Reshaping a nanobody against a MaoC-like domain

Our target is a MaoC-like domain-containing protein from Rhodocyclales, possibly just one domain of it. Every structure here, and every gain, loss or tie, comes from computation rather than measurement.

The target sequence is: MGIDLINAEIGAVLAECVCPARNKDELAQYAQASGDMNPLHLDEAFARKAGFDNLVVHGMLNMAVLGRLLTDHFESDAILGFSTRFEGVLKVGEPTRVSMSLLERNGEYAEVALEMLTDEGRRIVSGRAKVGL

The starting nanobody is: QVKLEESGGGSVQAGGSLRLSCAASGHFSDNYLMGWFRQVPGKEREGVARIDSSDGSTWYADSVRDRFTISQDNAKNTVYLQMNSLKLEDTAIYYCTLLYYGRRRGGDLVMVWGQGTQVTVSS

Backbone model:
């Protein structure tokens, strides 16, 4: 059981998850724990006056979803590197799909690409990981 | 440091037009939102228009829809606000804004404000 990094084709989707939309209580909990009290995450009236139809999800919460997909499928000591790049704004109420695909491999490790997309295909976060074979 | 340079404000009679521009410089993410807020003295700032650099999608406040148009030149990190059919109620200070995720530690959300440019509409 597990991902077959040896036999997968380059470009193959290795894993996916559907991630339920965030709600405002989750954002409030994260704000309290992290100290990130930016009103775009917490104040619905402010967010709407800024032109968002709902609160903006913290970027760290989005990155954490990519990290979870990676650790759900690989042992922590096999993950040799992981980096992310924030690509777009995600709002409360928007579900996402996170996927991992094979970029390349050699005899020692594979590189995988990760991405988070909304249902409309808008990219929210991209990532790259190096996994030992 | 990220900087915003605004231009194009001024005075115009009701029914007239103005065009604002805003250029962003400095180090920020490739995907960002740029746009405009406005503020009437004594009132809170409110969003006017915004454009997403990644797909060109736009948003407009209801009070300006069909009269204002936002556009971008991504090669120059510049946005333009064409303001047509101006009304007395459009008189305000207009602030360019840039919204992006910073690169460190998964990126804090950063909102940058310009210095503001006055738009005055007279009868």
């Amino acid at each position: 059981m597990g991902i077959d990094l040896i036999n997968a084709e380059i470009g193959a989707v290795l894993a996916e998850c559907v991630c339920p939309a965030r709600n405002k209580d989750e954002l409030a909990q994260y704000a309290q724990a992290s100290g990130d009290m930016n009103p775009l995450h917490l104040d619905e009236a402010f967010a709407r006056k800024a032109g968002f139809d709902n609160l903006v999800v913290h970027g760290m919460l989005n990155m954490a979803v990519l990290g979870r997909l990676l650790t759900d499928h690989f042992e922590s000591d096999a993950i040799l590197g992981f980096s992310t790049r924030f690509e777009g704004v995600l709002k409360v109420g928007e579900p996402t799909r996170v996927s991992m695909s094979l970029l390349e491999r050699n005899g020692e490790y594979a590189e995988v690409a990760l991405e988070m997309l909304t249902d409309e295909g808008r990219r929210i976060v991209s990532g790259r990981a190096k996994v030992g074979l | 440091q990220v900087k915003l340079e605004e231009s194009g404000g001024g005075s115009v009679q009701a029914g007239g037009s103005l065009r604002l521009s805003c250029a962003a410089s400095g180090h920020f993410s490739d995907n960002y939102l740029m746009g405009w807020f406005r503020q009437v003295p004594g009132k809170e700032r409110e969003g006017v228009a915004r454009i997403d650099s990644s797909d060109g999608s736009t948003w407009y406040a209801d009070s300006v829809r069909d009269r204002f148009t936002i556009s971008q030149d991504n090669a120059k990190n510049t946005v333009y606000l064409q303001m047509n059919s101006l009304k007395l109620e459009d008189t305000a200070i207009y602030y360019c804004t840039l919204l992006y995720y910073g690169r460190r530690r998964g990126g804090d959300l950063v909102m940058v404000w310009g210095q503001g440019t006055q738009v005055t509409v007279s009868s």

Residues are numbered sequentially along each chain, with no antibody numbering scheme. How does the nanobody sit? Its framework meets the target helix bearing Lys49 and Ala50, while its CDR2 lies against the target's Ala50, Gly51 and Phe52. CDR1 touches the target's Phe52 and Glu87, and CDR3 stretches from Leu40 and His41 across to Phe86. We compare each design with the best so far, the parent.

Does Arg50Thr disrupt the binder's association with the target? Yes, the prediction is that it does. In the parent, this CDR2 arginine hydrogen-bonds to the backbone of the target's Ala50 and Gly51 and rests against Gly51 and Phe52. Threonine is probably too short to do the same, and the design finds no convincing pose. We keep the parent.

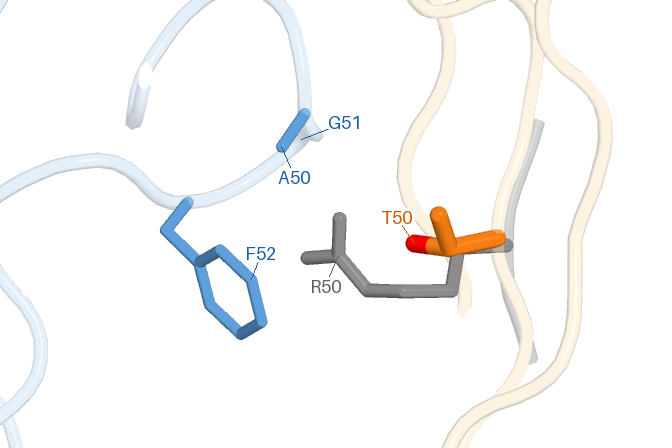
Arg50Thr, with the old side chain in gray, the new one in orange and the target's Ala50, Gly51 and Phe52 in blue. Dashes in these pictures mark polar contacts in a single prediction; a bond that most other predictions lack is treated as absent in the text.

Should Trp59Asn and Gly107Tyr go into the affinity-maturation round? No; together they seem to undermine predicted binding. The binder's Trp59 lays its broad ring on the target's Ala50 and Gly51, while Gly107 in CDR3 only grazes the target's Phe86. One replacement removes surface and the other adds bulk, but with no dependable pose we cannot divide the blame.

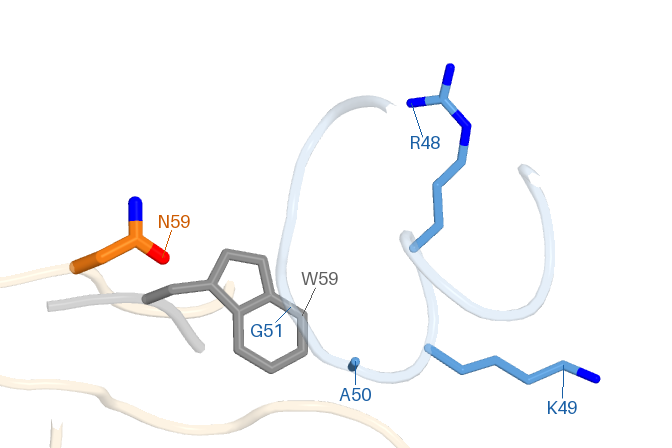
Trp59Asn beside the target's Arg48, Lys49, Ala50 and Gly51.

Is Leu99Thr with Tyr101Gln something I'd regret ordering? Probably; computed binding gets worse. In CDR3, Leu99 nestles against the target's Leu40 and Phe52, and Tyr101 covers the target's Gly59 and Phe86 while hydrogen-bonding to its Val57 backbone. The design cannot be placed reliably, perhaps because smaller, polar side chains cover these nonpolar surfaces poorly.

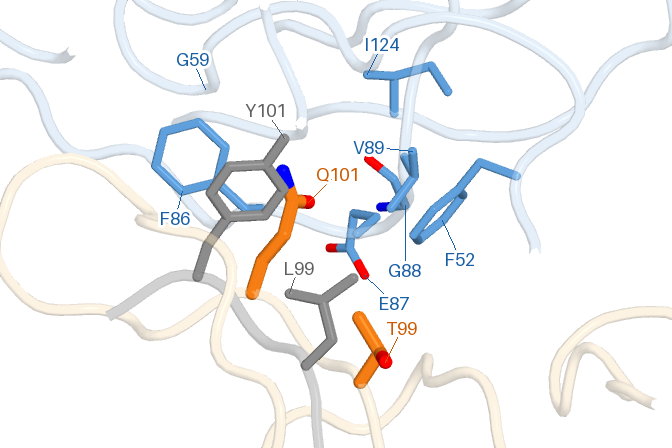
Leu99Thr and Tyr101Gln near the target's Phe52, Gly59, Phe86 and Val89.

Do Asp30Leu and Gly107Tyr disrupt association? No, predicted association is about the same, so the parent stays. The binder's Asp30 only brushes the target's Arg85, and leucine makes no lasting contact. Tyrosine skims the target's Asp36, Gly59, Met60 and Phe86 without settling on them. It can apparently be accommodated in this design, though the two replacements could be offsetting each other.

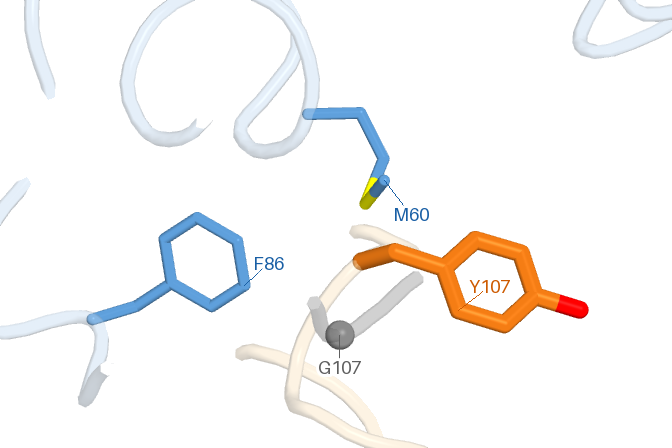
Gly107Tyr beside the target's Met60 and Phe86.

Should Gly102Ser go forward for affinity maturation? Yes; it seems to boost predicted binding, and this design becomes the parent. Neither glycine nor serine at this CDR3 position holds a contact with the target, so contacts do not explain the gain. Serine might restrain a flexible loop, but that is a guess.

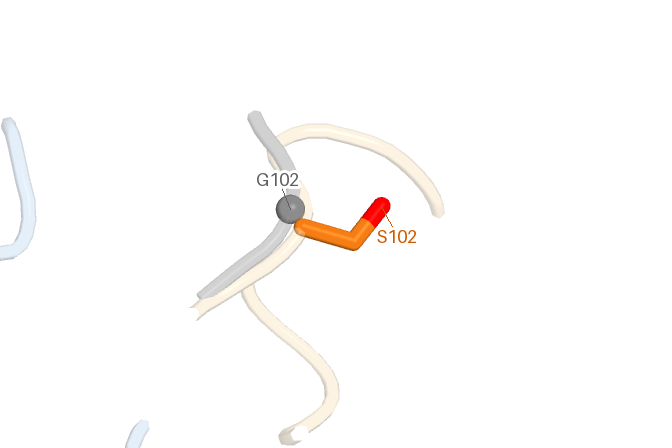
Gly102Ser, with no target residue close enough to be drawn.

Would I regret ordering Leu109Glu? Very likely; modelled binding gets much worse. The parent's Leu109, in CDR3, packs against the target's Leu40 and His41, and makes a backbone hydrogen bond to its Asn38. The design has no trustworthy pose. Leucine presumably fits this spot in a way that a carboxylate, costly to strip of water, cannot.

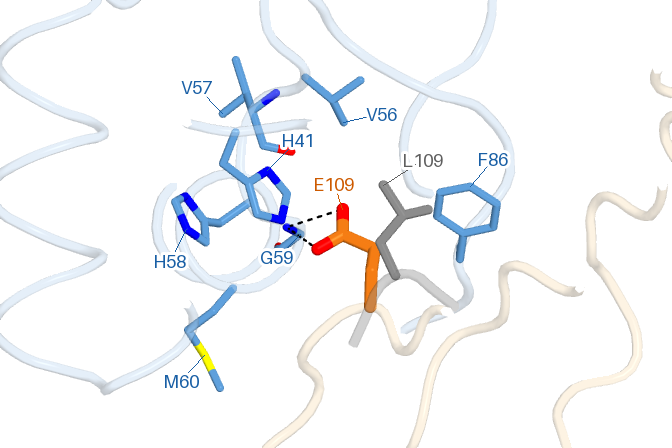
Leu109Glu among the target's His41, Val56, His58, Met60 and Phe86.

Does Asn31Asp disrupt association? Yes, it is predicted to. Asn31 in CDR1 hydrogen-bonds to the target's Glu87. Aspartate has nearly the same shape, but lacks the amide that donates hydrogen bonds and brings a negative charge toward another. That may be why no clear pose emerges.

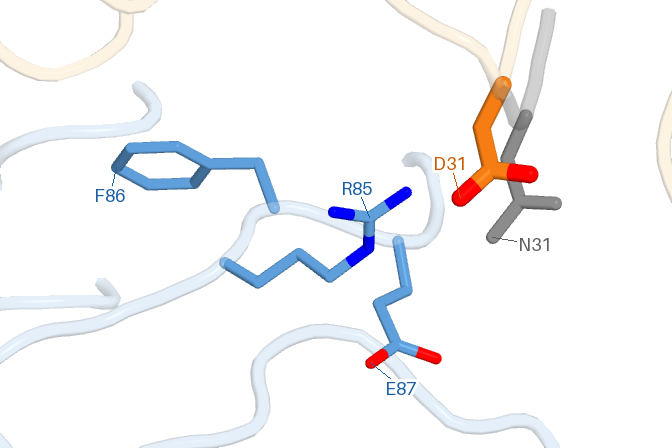
Asn31Asp next to the target's Arg85, Phe86 and Glu87.

Do Leu33Glu and Arg103Tyr belong in the maturation round? No; the pair seems to undermine predicted binding severely. The binder's Leu33 leans on the target's Phe52, whereas Arg103 hardly reaches the target's Arg85. A charge against a phenyl ring is a plausible problem, but the design has no reliable pose and neither replacement is tested alone.

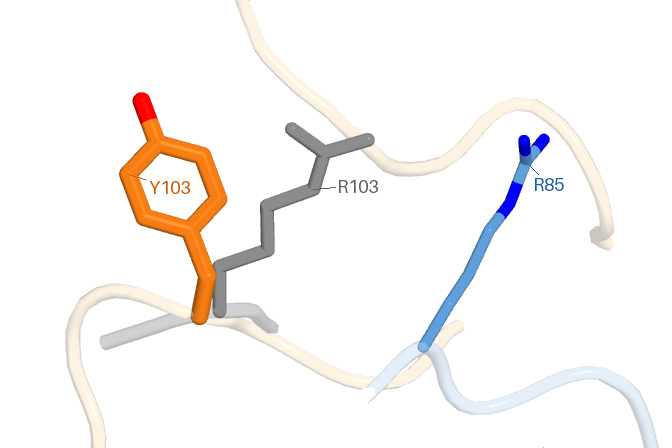
Arg103Tyr near the target's Arg85.

Would I be sorry to order Arg50Val with Tyr101Leu? Very likely; computed binding falls sharply, and the model cannot settle on a pose. The binder gives up the arginine's hydrogen bonds to the target's Ala50 and Gly51. It also loses the tyrosine that bonds to the target's Val57 backbone and packs on Gly59, Phe86 and Val89. Neither new side chain can hydrogen-bond, and either loss could matter.

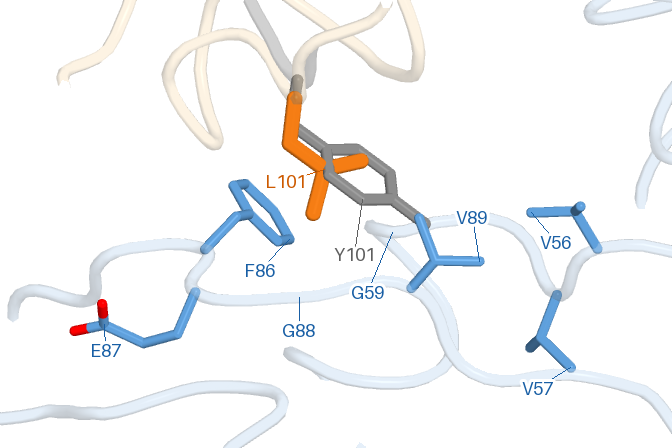
Tyr101Leu laid onto the parent's pose, near the target's Val57, Gly59, Phe86 and Val89.

Does Arg50Met disrupt association? Yes, and the predicted disruption is large, leaving no credible pose. Methionine is long and flexible enough to imitate arginine's stem against the target's Phe52, but offers nothing to the backbone of Ala50 and Gly51. We can infer that length alone is insufficient.

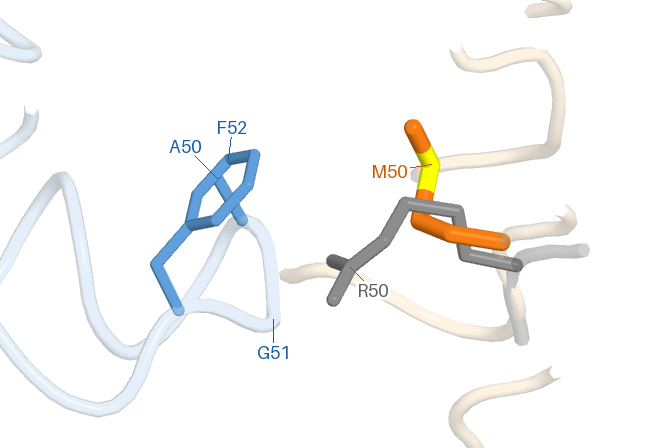
Arg50Met facing the target's Ala50, Gly51 and Phe52.

Should Asn31Gly go into the maturation round? No; it seems to weaken predicted binding. The hydrogen bond to the target's Glu87 disappears, and glycine merely grazes Phe86 and Glu87. The binder's Asp30 now packs against the target's Arg85, without making up the loss. Glycine and aspartate both lack a side-chain donor, which suggests that the amide is what counts.

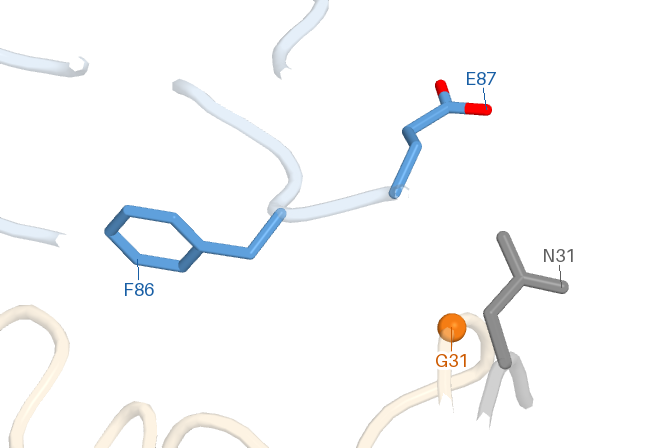
Asn31Gly beside the target's Phe86 and Glu87.

Is Arg50Leu an order I'd regret? Very likely; modelled binding gets much worse, with no convincing placement. Leucine might suit the target's Phe52, but like threonine and methionine it cannot reproduce arginine's reach to the Ala50 and Gly51 backbone. Carbonyl oxygens near a helix end are natural partners for a positively charged donor.

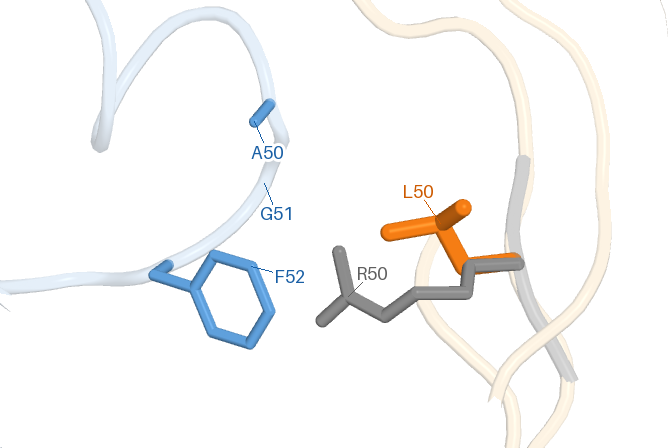
Arg50Leu laid onto the parent's pose, by the target's Ala50, Gly51 and Phe52.

Do Asp30Glu and Gly106Val disrupt association? No, predicted association is strongly promoted, and we have a new parent. By now the binder's Asp30 forms a salt bridge with the target's Arg85, and glutamate preserves it. Gly106 in CDR3 only brushes the target's Met60 and Phe86, whereas valine packs against Phe86.

The rest of the loop adjusts. The binder's Tyr101 gains a hydrogen bond to the target's Gly88 backbone and stops packing on Gly59, while the binder's Leu109 comes away from Leu40 and His41. Added nonpolar contact is an appealing explanation, but the credit belongs to the pair.

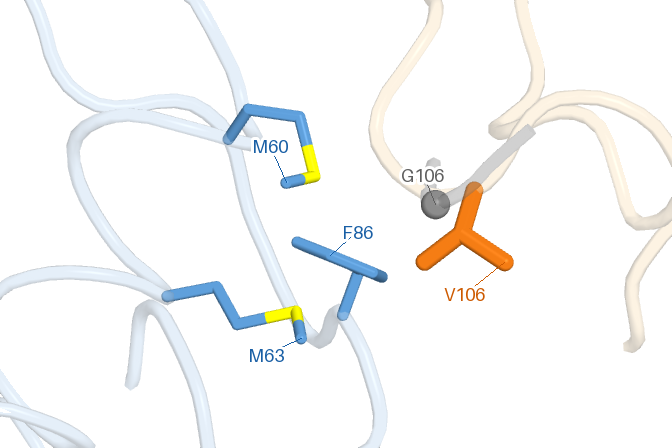
Gly106Val by the target's Met60, Met63 and Phe86.

Should Asp108Val go forward for maturation? Yes; it seems to boost predicted binding, so it joins the parent. The binder's Asp108 sits close to the target's Asp36, negative against negative. Valine scarcely touches Asp36, so the benefit probably comes from relieving repulsion. The binder's Val106 also gains packing against the target's Met63.

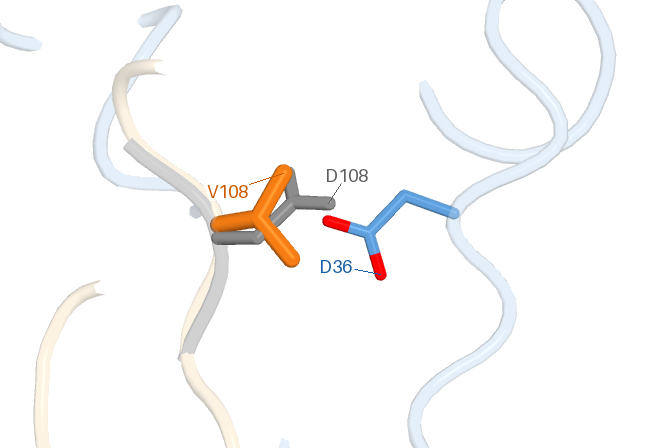
Asp108Val near the target's Asp36.

Would I regret ordering Leu109Phe? Very likely; computed binding gets much worse. The ring does pack against the target's His41, Val56 and Phe86. However, this position's backbone hydrogen bond to the target's Asn38 is lost, as is a bond from the binder's Asn31 to the target's Glu87 backbone. The extra bulk may shift the binder. Taken with the glutamate result, this suggests that both shape and nonpolar character matter here.

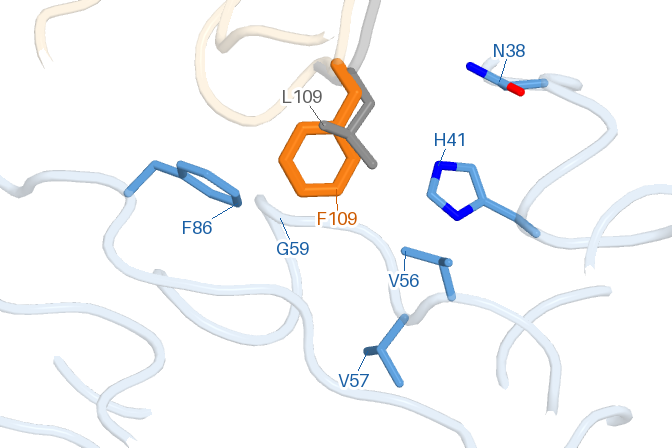
Leu109Phe among the target's Asn38, His41, Val56 and Phe86.

Does Gly107Asn disrupt association? Yes, severely, according to the prediction. In this parent, Gly107 makes a backbone-to-backbone hydrogen bond with the target's Gly59. Asparagine instead presses against Gly59, Met60 and Phe86. The binder's Val106 loses its packing on the target's Met63 and Phe86, and Tyr101 its bond to the target's Gly88. Why was tyrosine tolerated earlier? That parent had neither Val106 nor this backbone bond, so the loop may now sit too snugly for a side chain.

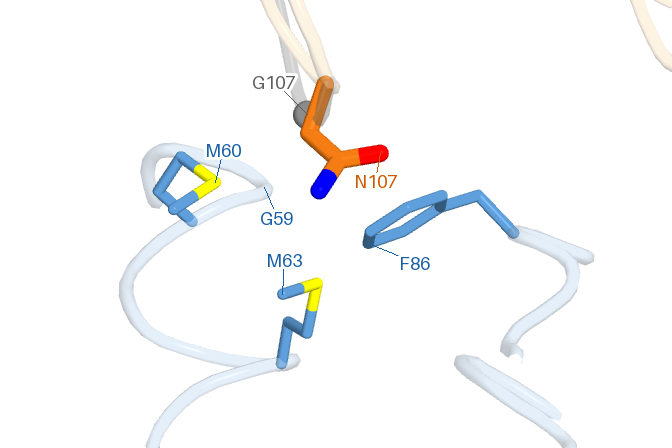
Gly107Asn against the target's Gly59, Met60, Met63 and Phe86.

Should Arg50Ser and Leu99Val enter the maturation round? No; predicted binding suffers greatly, and no dependable pose remains. The binder's Arg50 bonds to the target's Ala50 and Gly51 backbone, its Leu99 touches the target's Leu40, and both rest on the target's Phe52. Shortening both may leave that ring poorly covered, though we cannot separate their effects.

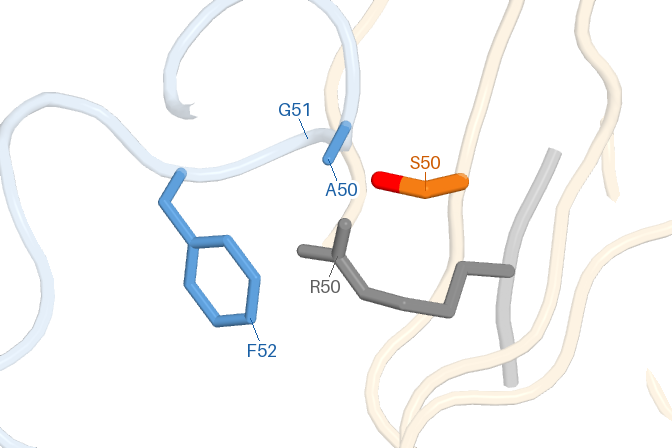
Arg50Ser opposite the target's Ala50, Gly51 and Phe52.

Is Glu30Tyr with Gly107Arg something I'd regret ordering? Very likely; modelled binding gets much worse, and the binder cannot be placed with confidence. Tyrosine cannot keep Glu30's salt bridge with the target's Arg85, and arginine adds bulk and charge where Gly107 meets the target's Gly59 backbone. Either could be responsible.

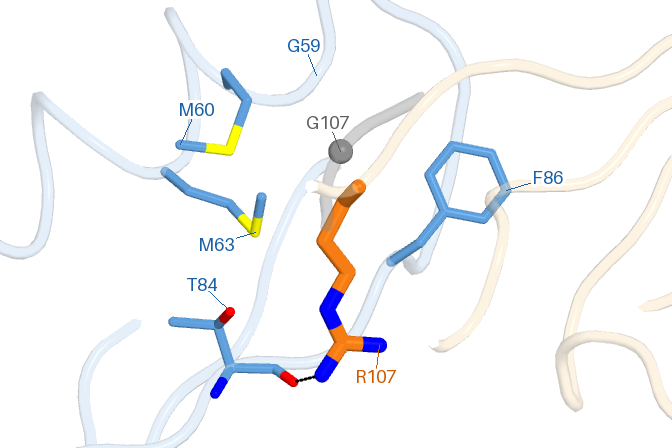
Gly107Arg near the target's Gly59, Met60, Met63 and Phe86.

So which design is best overall? It is the one carrying Asp30Glu, Gly102Ser, Gly106Val and Asp108Val. It is predicted to bind far better than the start, with a confidently modelled interface.

Its sequence is: QVKLEESGGGSVQAGGSLRLSCAASGHFSENYLMGWFRQVPGKEREGVARIDSSDGSTWYADSVRDRFTISQDNAKNTVYLQMNSLKLEDTAIYYCTLLYYSRRRVGVLVMVWGQGTQVTVSS

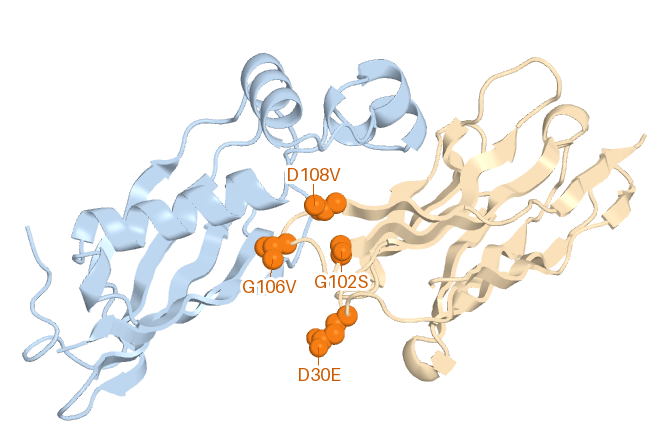
The whole final complex, with the target in pale blue, the binder in pale orange and side chains that differ from the start as orange spheres.

What, then, does this target want from a binder? Around its Ala50, Gly51 and Phe52, the predictions favor a long, charged donor, the binder's Arg50, with nonpolar support from Leu33, Trp59 and Leu99, although those supporting residues are changed only in pairs. The binder's Phe37, Glu44 and Gly47 meet the target's Lys49 and Ala50 and remain untested. Along the target's Arg85 to Gly88, the favored design offers an acid at binder position 30, an amide at 31 and tyrosine at 101.

In the rest of CDR3, the predictions favor serine at 102, a compact nonpolar valine at 106 against the target's Met60, Met63 and Phe86, glycine at 107, an uncharged residue at 108 and leucine at 109. They argue against putting binder acids beside the target's Asp36 or Glu87, replacing the binder's Arg50, placing charge or a bulky ring at 109, and adding side chains that gain contact at the cost of backbone hydrogen bonds.